Designing a nanobody against lysozyme

The target is a lysozyme from Enterobacteriaceae: MPLRSTHFTPACVAFIQQWQGLSLEKYQDKNGVWVIGYGHEITADETFDTPITAMQAESLLLADLKRCEALIHEKRPQLKDRFQQEALIAWIFSVGITRFSTTEIWPGAISQPEMF

The starting nanobody, numbered sequentially like the target: EVQLVESGGGLVQPGGSLRLSCAASGRTFNIPVMAWYRQAPGKGRELVAGIFSNGLTLYADSVKGRFTISRDNAKNTLYLQMNSLRPEDTAVYYCVAIQAVRVSGSTQRNEHYDYWGQGTLVTVSS

Every structure and every effect on binding described here is computed, not measured.

Q: Binder Asn110 hydrogen-bonds to the backbone of target Gln18, Trp19 and Gln20, while binder His112 bonds to Trp19 and rests against it and Gln20. What does Asn110Gln/His112Gly do?

A: It gives a predicted loss, so the starting design remains the baseline. Gln110 drops the Gln18 bond, and Gly112 trades the histidine's contacts for a backbone bond to target Lys30. Either change could loosen the hold around Trp19.

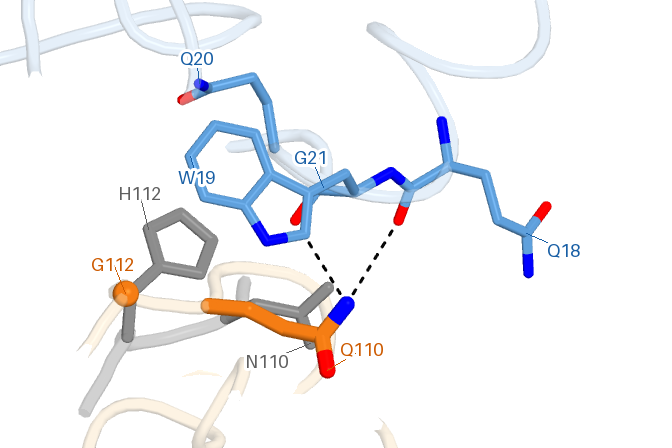
Asn110Gln/His112Gly near target Gln18, Trp19 and Gln20, with old side chains gray, new ones orange and target residues blue. Throughout, dashed lines are the polar contacts of just the one model drawn; the discussion ignores those that don't recur across predictions.

Q: Binder Pro32 touches target Phe15 and Trp19, and binder Arg109 touches target Ser23 and Tyr27. How does Pro32Asn/Arg109His fare?

A: The calculation finds little difference, and the baseline stays. Asn32 keeps Trp19 and His109 keeps Tyr27, which may be enough to stand in for the old residues.

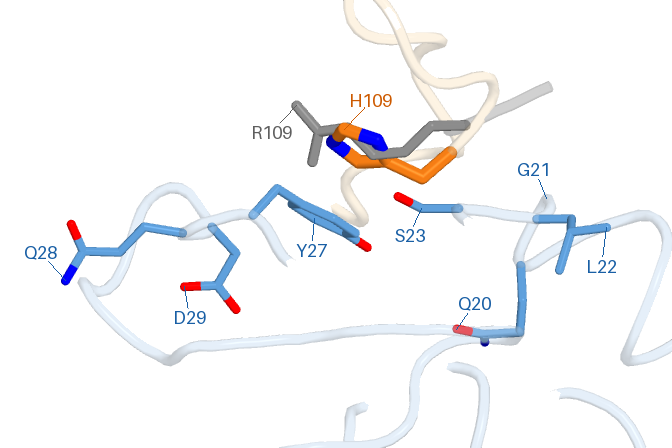
Arg109His beside target Ser23 and Tyr27.

Q: Binder Leu58 lies against target Ala87, Leu88 and Trp91, and binder His112 against target Trp19 and Gln20. What follows from Leu58His/His112Phe?

A: A large predicted loss, with no reliable placement of the nanobody. Histidine may be too polar for the leucine's hydrophobic patch, and phenylalanine cannot form side-chain hydrogen bonds. Neither is kept.

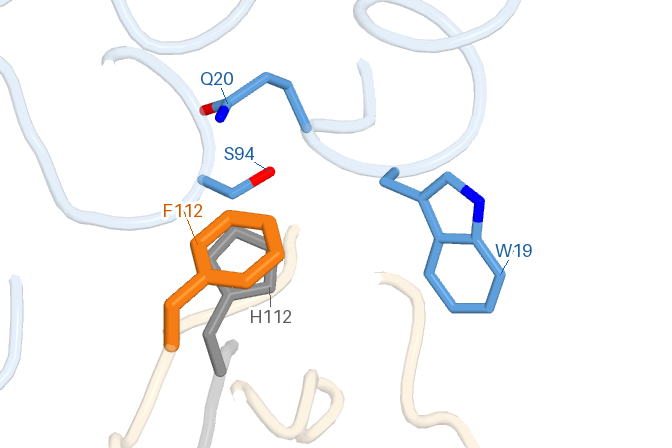
His112Phe beside target Trp19 and Gln20.

Q: Binder Leu56 touches target Ala87, while binder Gln108 leans on target Leu22 and pairs with its backbone. What about Leu56Ile/Gln108Ser?

A: This variant is favored by the calculation and becomes the baseline. The nanobody shifts, Ile56 meets target Phe83, and Ser108 keeps the backbone bond, which needs no long side chain. The new seating may explain the result, but neither change is isolated.

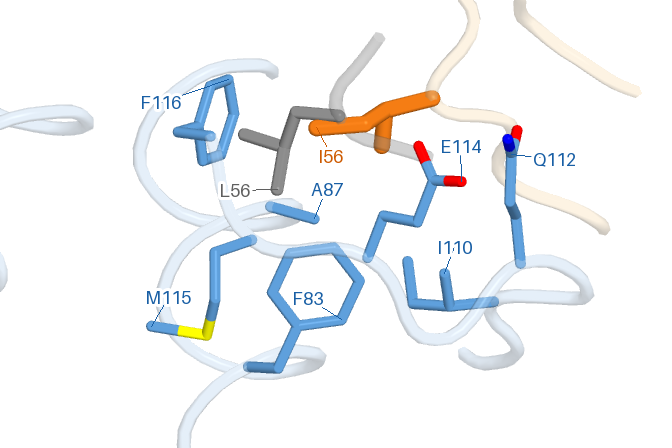
Leu56Ile near target Phe83 and Ala87.

Q: Binder Tyr59 now pairs with the backbone of target Ala109 and touches Ser111, while binder Tyr113 rests on target Lys30. What does Tyr59Phe/Tyr113Gly bring?

A: A predicted loss, and it is dropped. Phe59 pairs with target Gly108 instead, and Gly113 makes no lasting contact. Binder His112 also loses a backbone bond to Lys30, so releasing that lysine is a plausible cost.

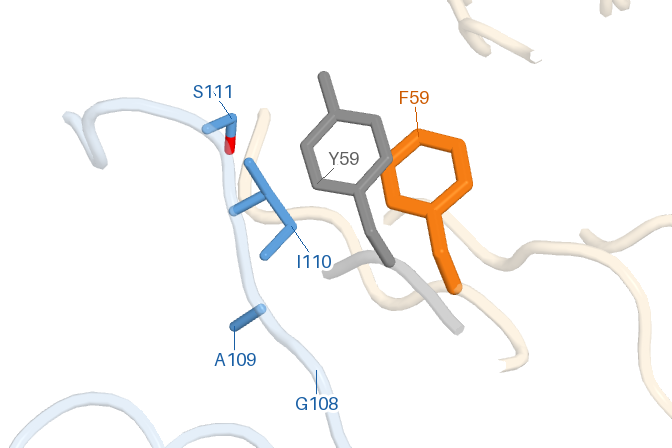
Tyr59Phe along the target loop from Gly108 to Ser111.

Q: Binder Phe52 sits among target Phe15, Ala90 and Trp91, with binder Ile56 on target Phe83. How does Phe52Ile/Ile56Lys compare?

A: It is strongly disfavored by the calculation, which finds no trustworthy complex. A branched isoleucine may fit the ring's space poorly, or lysine may bring an unwelcome charge to a nonpolar surface.

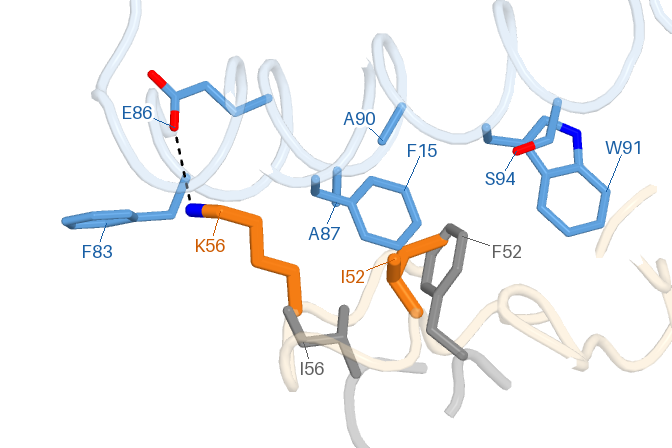
Phe52Ile/Ile56Lys near target Phe15, Phe83 and Trp91.

Q: Binder Pro32 contacts target Trp19, and binder Ile56 contacts target Phe83. What happens with Pro32Leu/Ile56Leu?

A: The result is a predicted loss, so Ile56 stays. Leu32 still touches Trp19, Leu56 reaches both Phe83 and Ala87, and the nanobody moves. The added contacts do not explain the outcome.

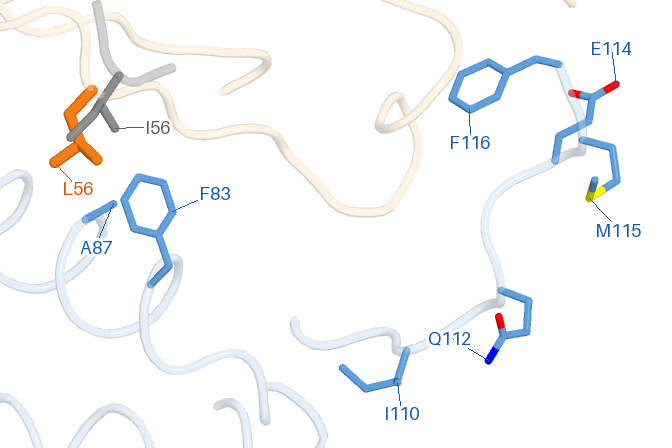
Ile56Leu near target Phe83 and Ala87.

Q: Binder Leu58 nestles against target Ala87, Trp91 and Ile110, while binder Gln99 only grazes target Trp19. What does Leu58Glu/Gln99Leu do?

A: It produces a large predicted loss and leaves the binding geometry uncertain. Burying a charged glutamate among nonpolar side chains is the likelier cause, although Leu99 may contribute.

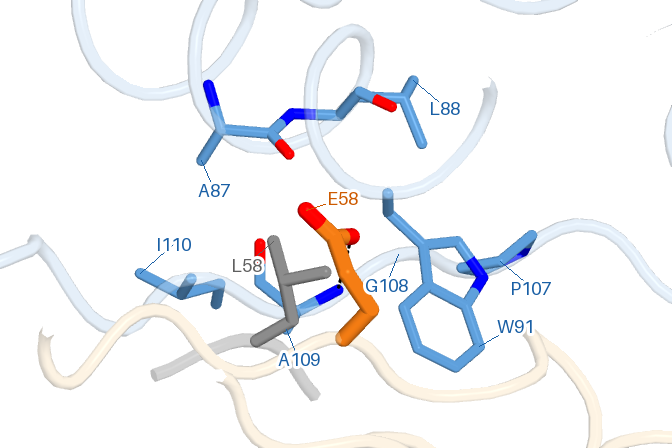
Leu58Glu among target Ala87, Trp91 and Ile110.

Q: Binder Phe52 and Leu58 both press on target Trp91 and its neighbors. How does Phe52Gly/Leu58His turn out?

A: The calculation strongly disfavors it and cannot settle on a bound arrangement. Removing one hydrophobic side chain and making the other more polar probably strips away much of the packing around Trp91.

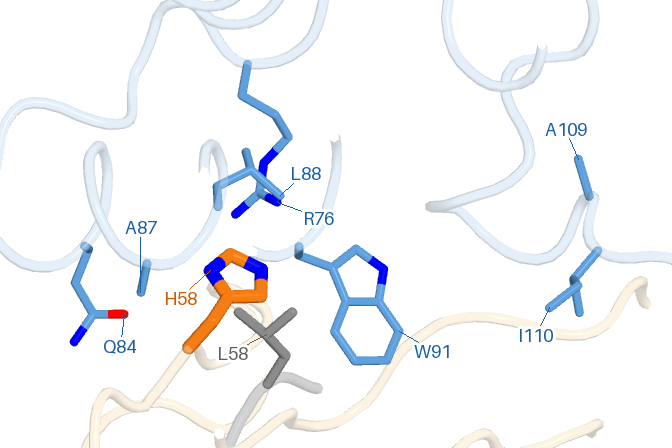
Leu58His near target Ala87, Leu88 and Trp91.

Q: Binder Arg109 lies on target Tyr27, and binder Glu111 skims the target from Tyr27 to Lys30. What comes of Arg109Leu/Glu111His?

A: A large predicted loss, leaving the baseline in place. Both new residues touch Tyr27, and Leu109 adds target Ser23. Binder His112 loses its backbone bond to Lys30, but the contacts hardly account for so large an effect.

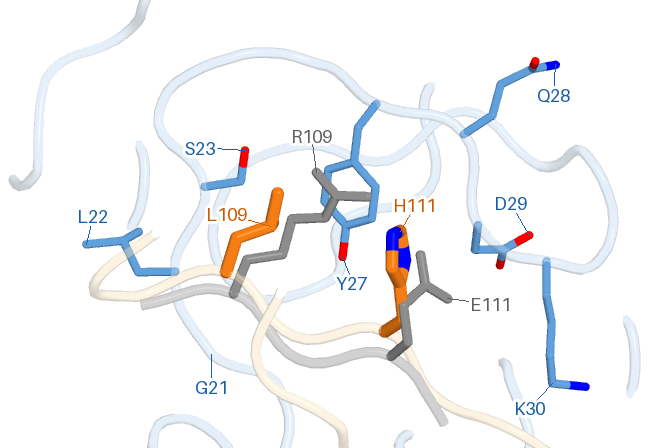
Arg109Leu/Glu111His near target Ser23, Tyr27 and Lys30.

Q: Binder Ala100 touches target Trp19, while binder Asn110 bonds to the backbone of target Gln18 and Trp19. What about Ala100Leu/Asn110His?

A: The variant is disfavored by the calculation. Leu100 keeps the Trp19 contact, but His110 only brushes the surface. As with the earlier glutamine, a larger residue seems unable to reproduce asparagine's hydrogen bonds.

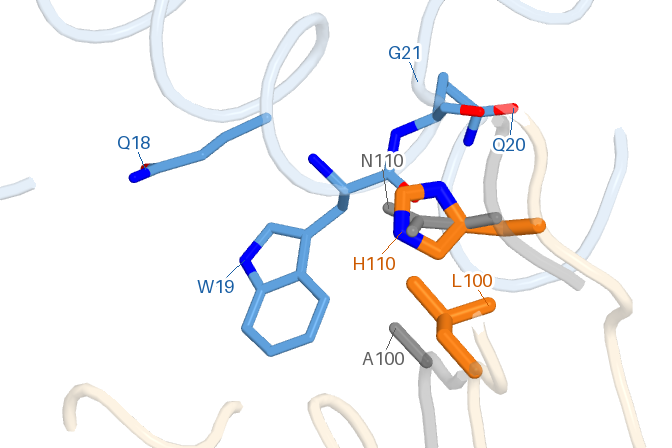
Ala100Leu/Asn110His beside target Gln18, Trp19 and Gln20.

Q: Binder Ser53 scarcely reaches target Phe15, and binder Tyr59 meets target Ala109 and Ser111. How does Ser53Arg/Tyr59Met fare?

A: The prediction is about level, and neither change is kept. Arg53 has no stable partner and Met59 makes only glancing contact. These positions may matter little, or new packing elsewhere may compensate.

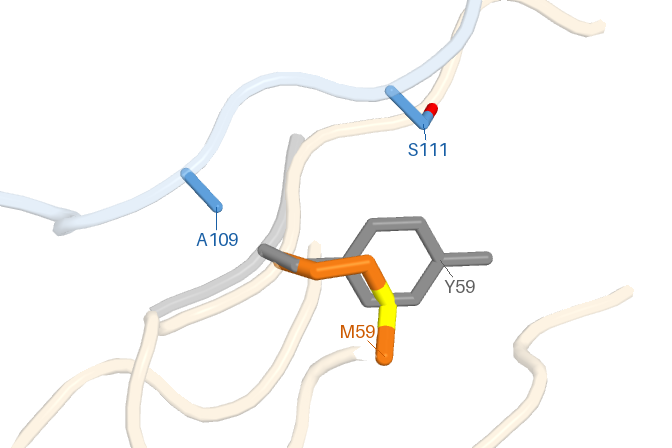
Tyr59Met near target Ala109 and Ser111.

Q: Binder Pro32 touches target Trp19, and binder Leu58 touches target Ala87, Trp91 and Ile110. What does Pro32Trp/Leu58Ile bring?

A: A predicted gain, and both changes join the baseline. Trp32 spreads across target Phe15, Trp19, Phe93 and Ser94, while Ile58 keeps Trp91 and Ile110 and exchanges Ala87 for Pro107. A broad ring plausibly suits the aromatic patch, though the isoleucine may share the credit.

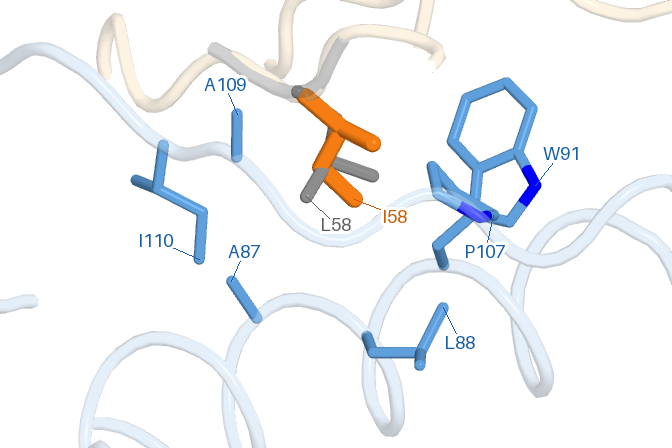
Leu58Ile among target Trp91, Pro107 and Ile110.

Q: Binder Trp32 covers that patch, while binder Arg109 touches target Ser23 and Tyr27 and pairs with the Leu22 backbone. What follows from Trp32Asn/Arg109His?

A: A predicted loss. Asn32 hydrogen-bonds to target Trp19 and Ser94 but gives up Phe15 and Phe93, and His109 retains only Tyr27. The same two residues made little difference when they replaced proline and arginine, which suggests that the missing tryptophan is the main cost.

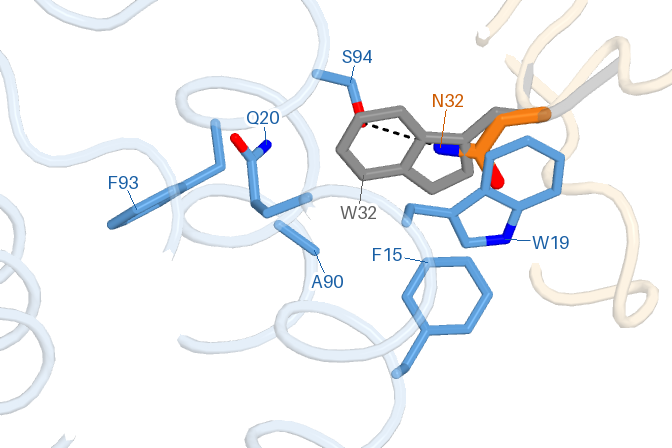
Trp32Asn near target Phe15, Trp19, Phe93 and Ser94.

Q: Binder Phe52 contacts target Phe15, Ala90 and Trp91, and binder Ile56 now contacts target Phe83, Pro113 and Phe116. How does Phe52Leu/Ile56Val compare?

A: It is roughly neutral in the calculation, and the baseline stands. Leu52 keeps the same partners, while Val56 touches target Ala87 and Phe116. Position 52 apparently needs a well-shaped hydrophobic group more than an aromatic ring.

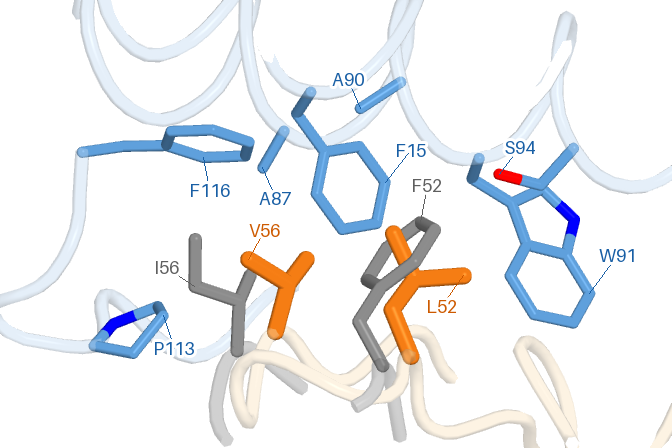
Phe52Leu/Ile56Val near target Phe15, Ala87, Trp91 and Phe116.

Q: Binder Phe29 has no persistent target contact, and binder Asp114 forms a salt bridge with target Arg99. What does Phe29Ser/Asp114Glu do?

A: The calculation favors it, making it the baseline. Ser29 also lacks a steady partner, and Glu114 keeps the bridge. Glutamate's longer reach or an altered loop around Ser29 might help, but the contacts reveal no clear cause.

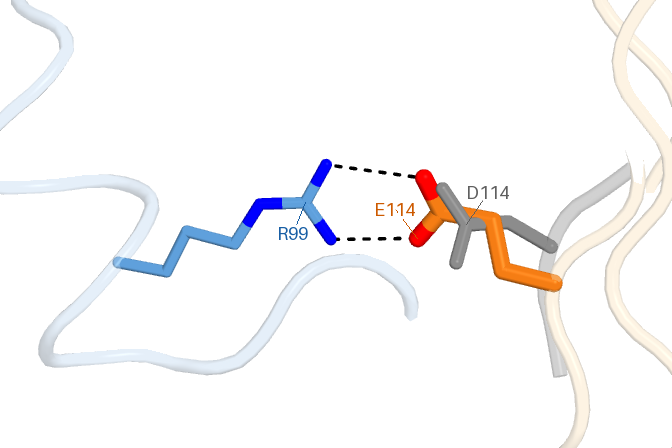
Asp114Glu beside target Arg99.

Q: Binder Val33 touches target Trp91, and binder Ile58 lies against target Leu88, Trp91 and the loop from Pro107 to Ala109. What happens with Val33Ile/Ile58Asn?

A: It brings a predicted loss and is set aside. Ile33 keeps Trp91, while Asn58 bonds to the backbone of target Ala87 but leaves Leu88 and Trp91. The hydrogen bond probably fails to repay the lost hydrophobic packing.

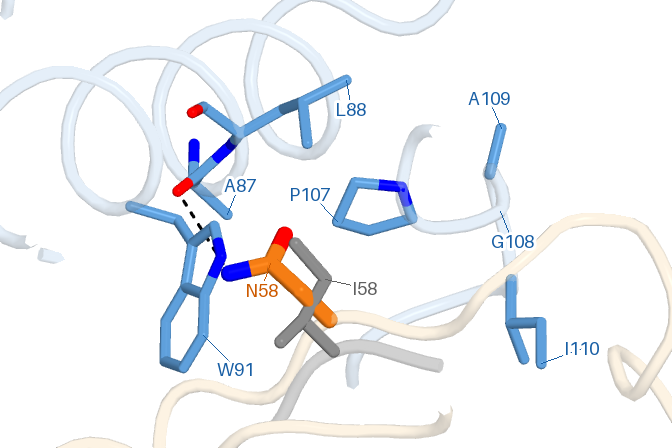
Ile58Asn near target Ala87, Leu88, Trp91 and Pro107.

The best design carries Phe29Ser/Pro32Trp/Leu56Ile/Leu58Ile/Gln108Ser/Asp114Glu, a large predicted gain over the start: EVQLVESGGGLVQPGGSLRLSCAASGRTSNIWVMAWYRQAPGKGRELVAGIFSNGITIYADSVKGRFTISRDNAKNTLYLQMNSLRPEDTAVYYCVAIQAVRVSGSTSRNEHYEYWGQGTLVTVSS

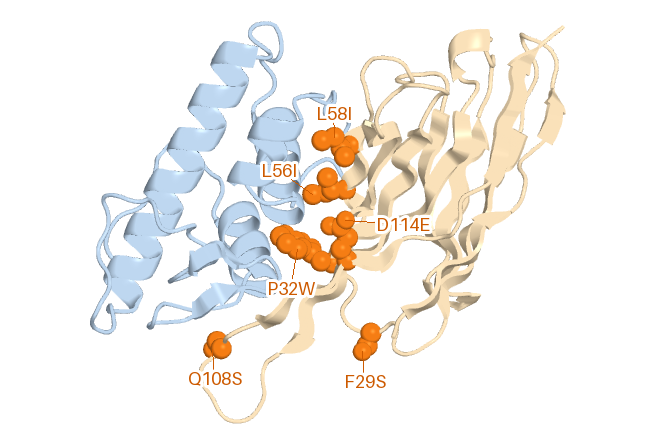
The final complex, with the target pale blue, the binder pale orange and the changed side chains as orange spheres.

The predictions favor a binder that covers two target tryptophans. Around target Trp91 and the adjoining nonpolar surface, they favor phenylalanine or leucine at binder position 52, isoleucine or valine at 56, and isoleucine or leucine at 58. Around target Trp19, they favor a broad tryptophan ring at binder position 32, with Asn110 and His112 supplying hydrogen bonds to the target backbone. Farther out, the best design keeps binder Arg109 on target Tyr27, binder Tyr113 on target Lys30, and an acidic residue at 114 facing target Arg99.

The predictions argue against polar or charged residues at binder position 58, lysine at 56, larger replacements for Asn110, glycine at 52, 112 or 113, and replacing Arg109 and Glu111 together. Because every variant pairs two changes, each preference at a single position remains an inference.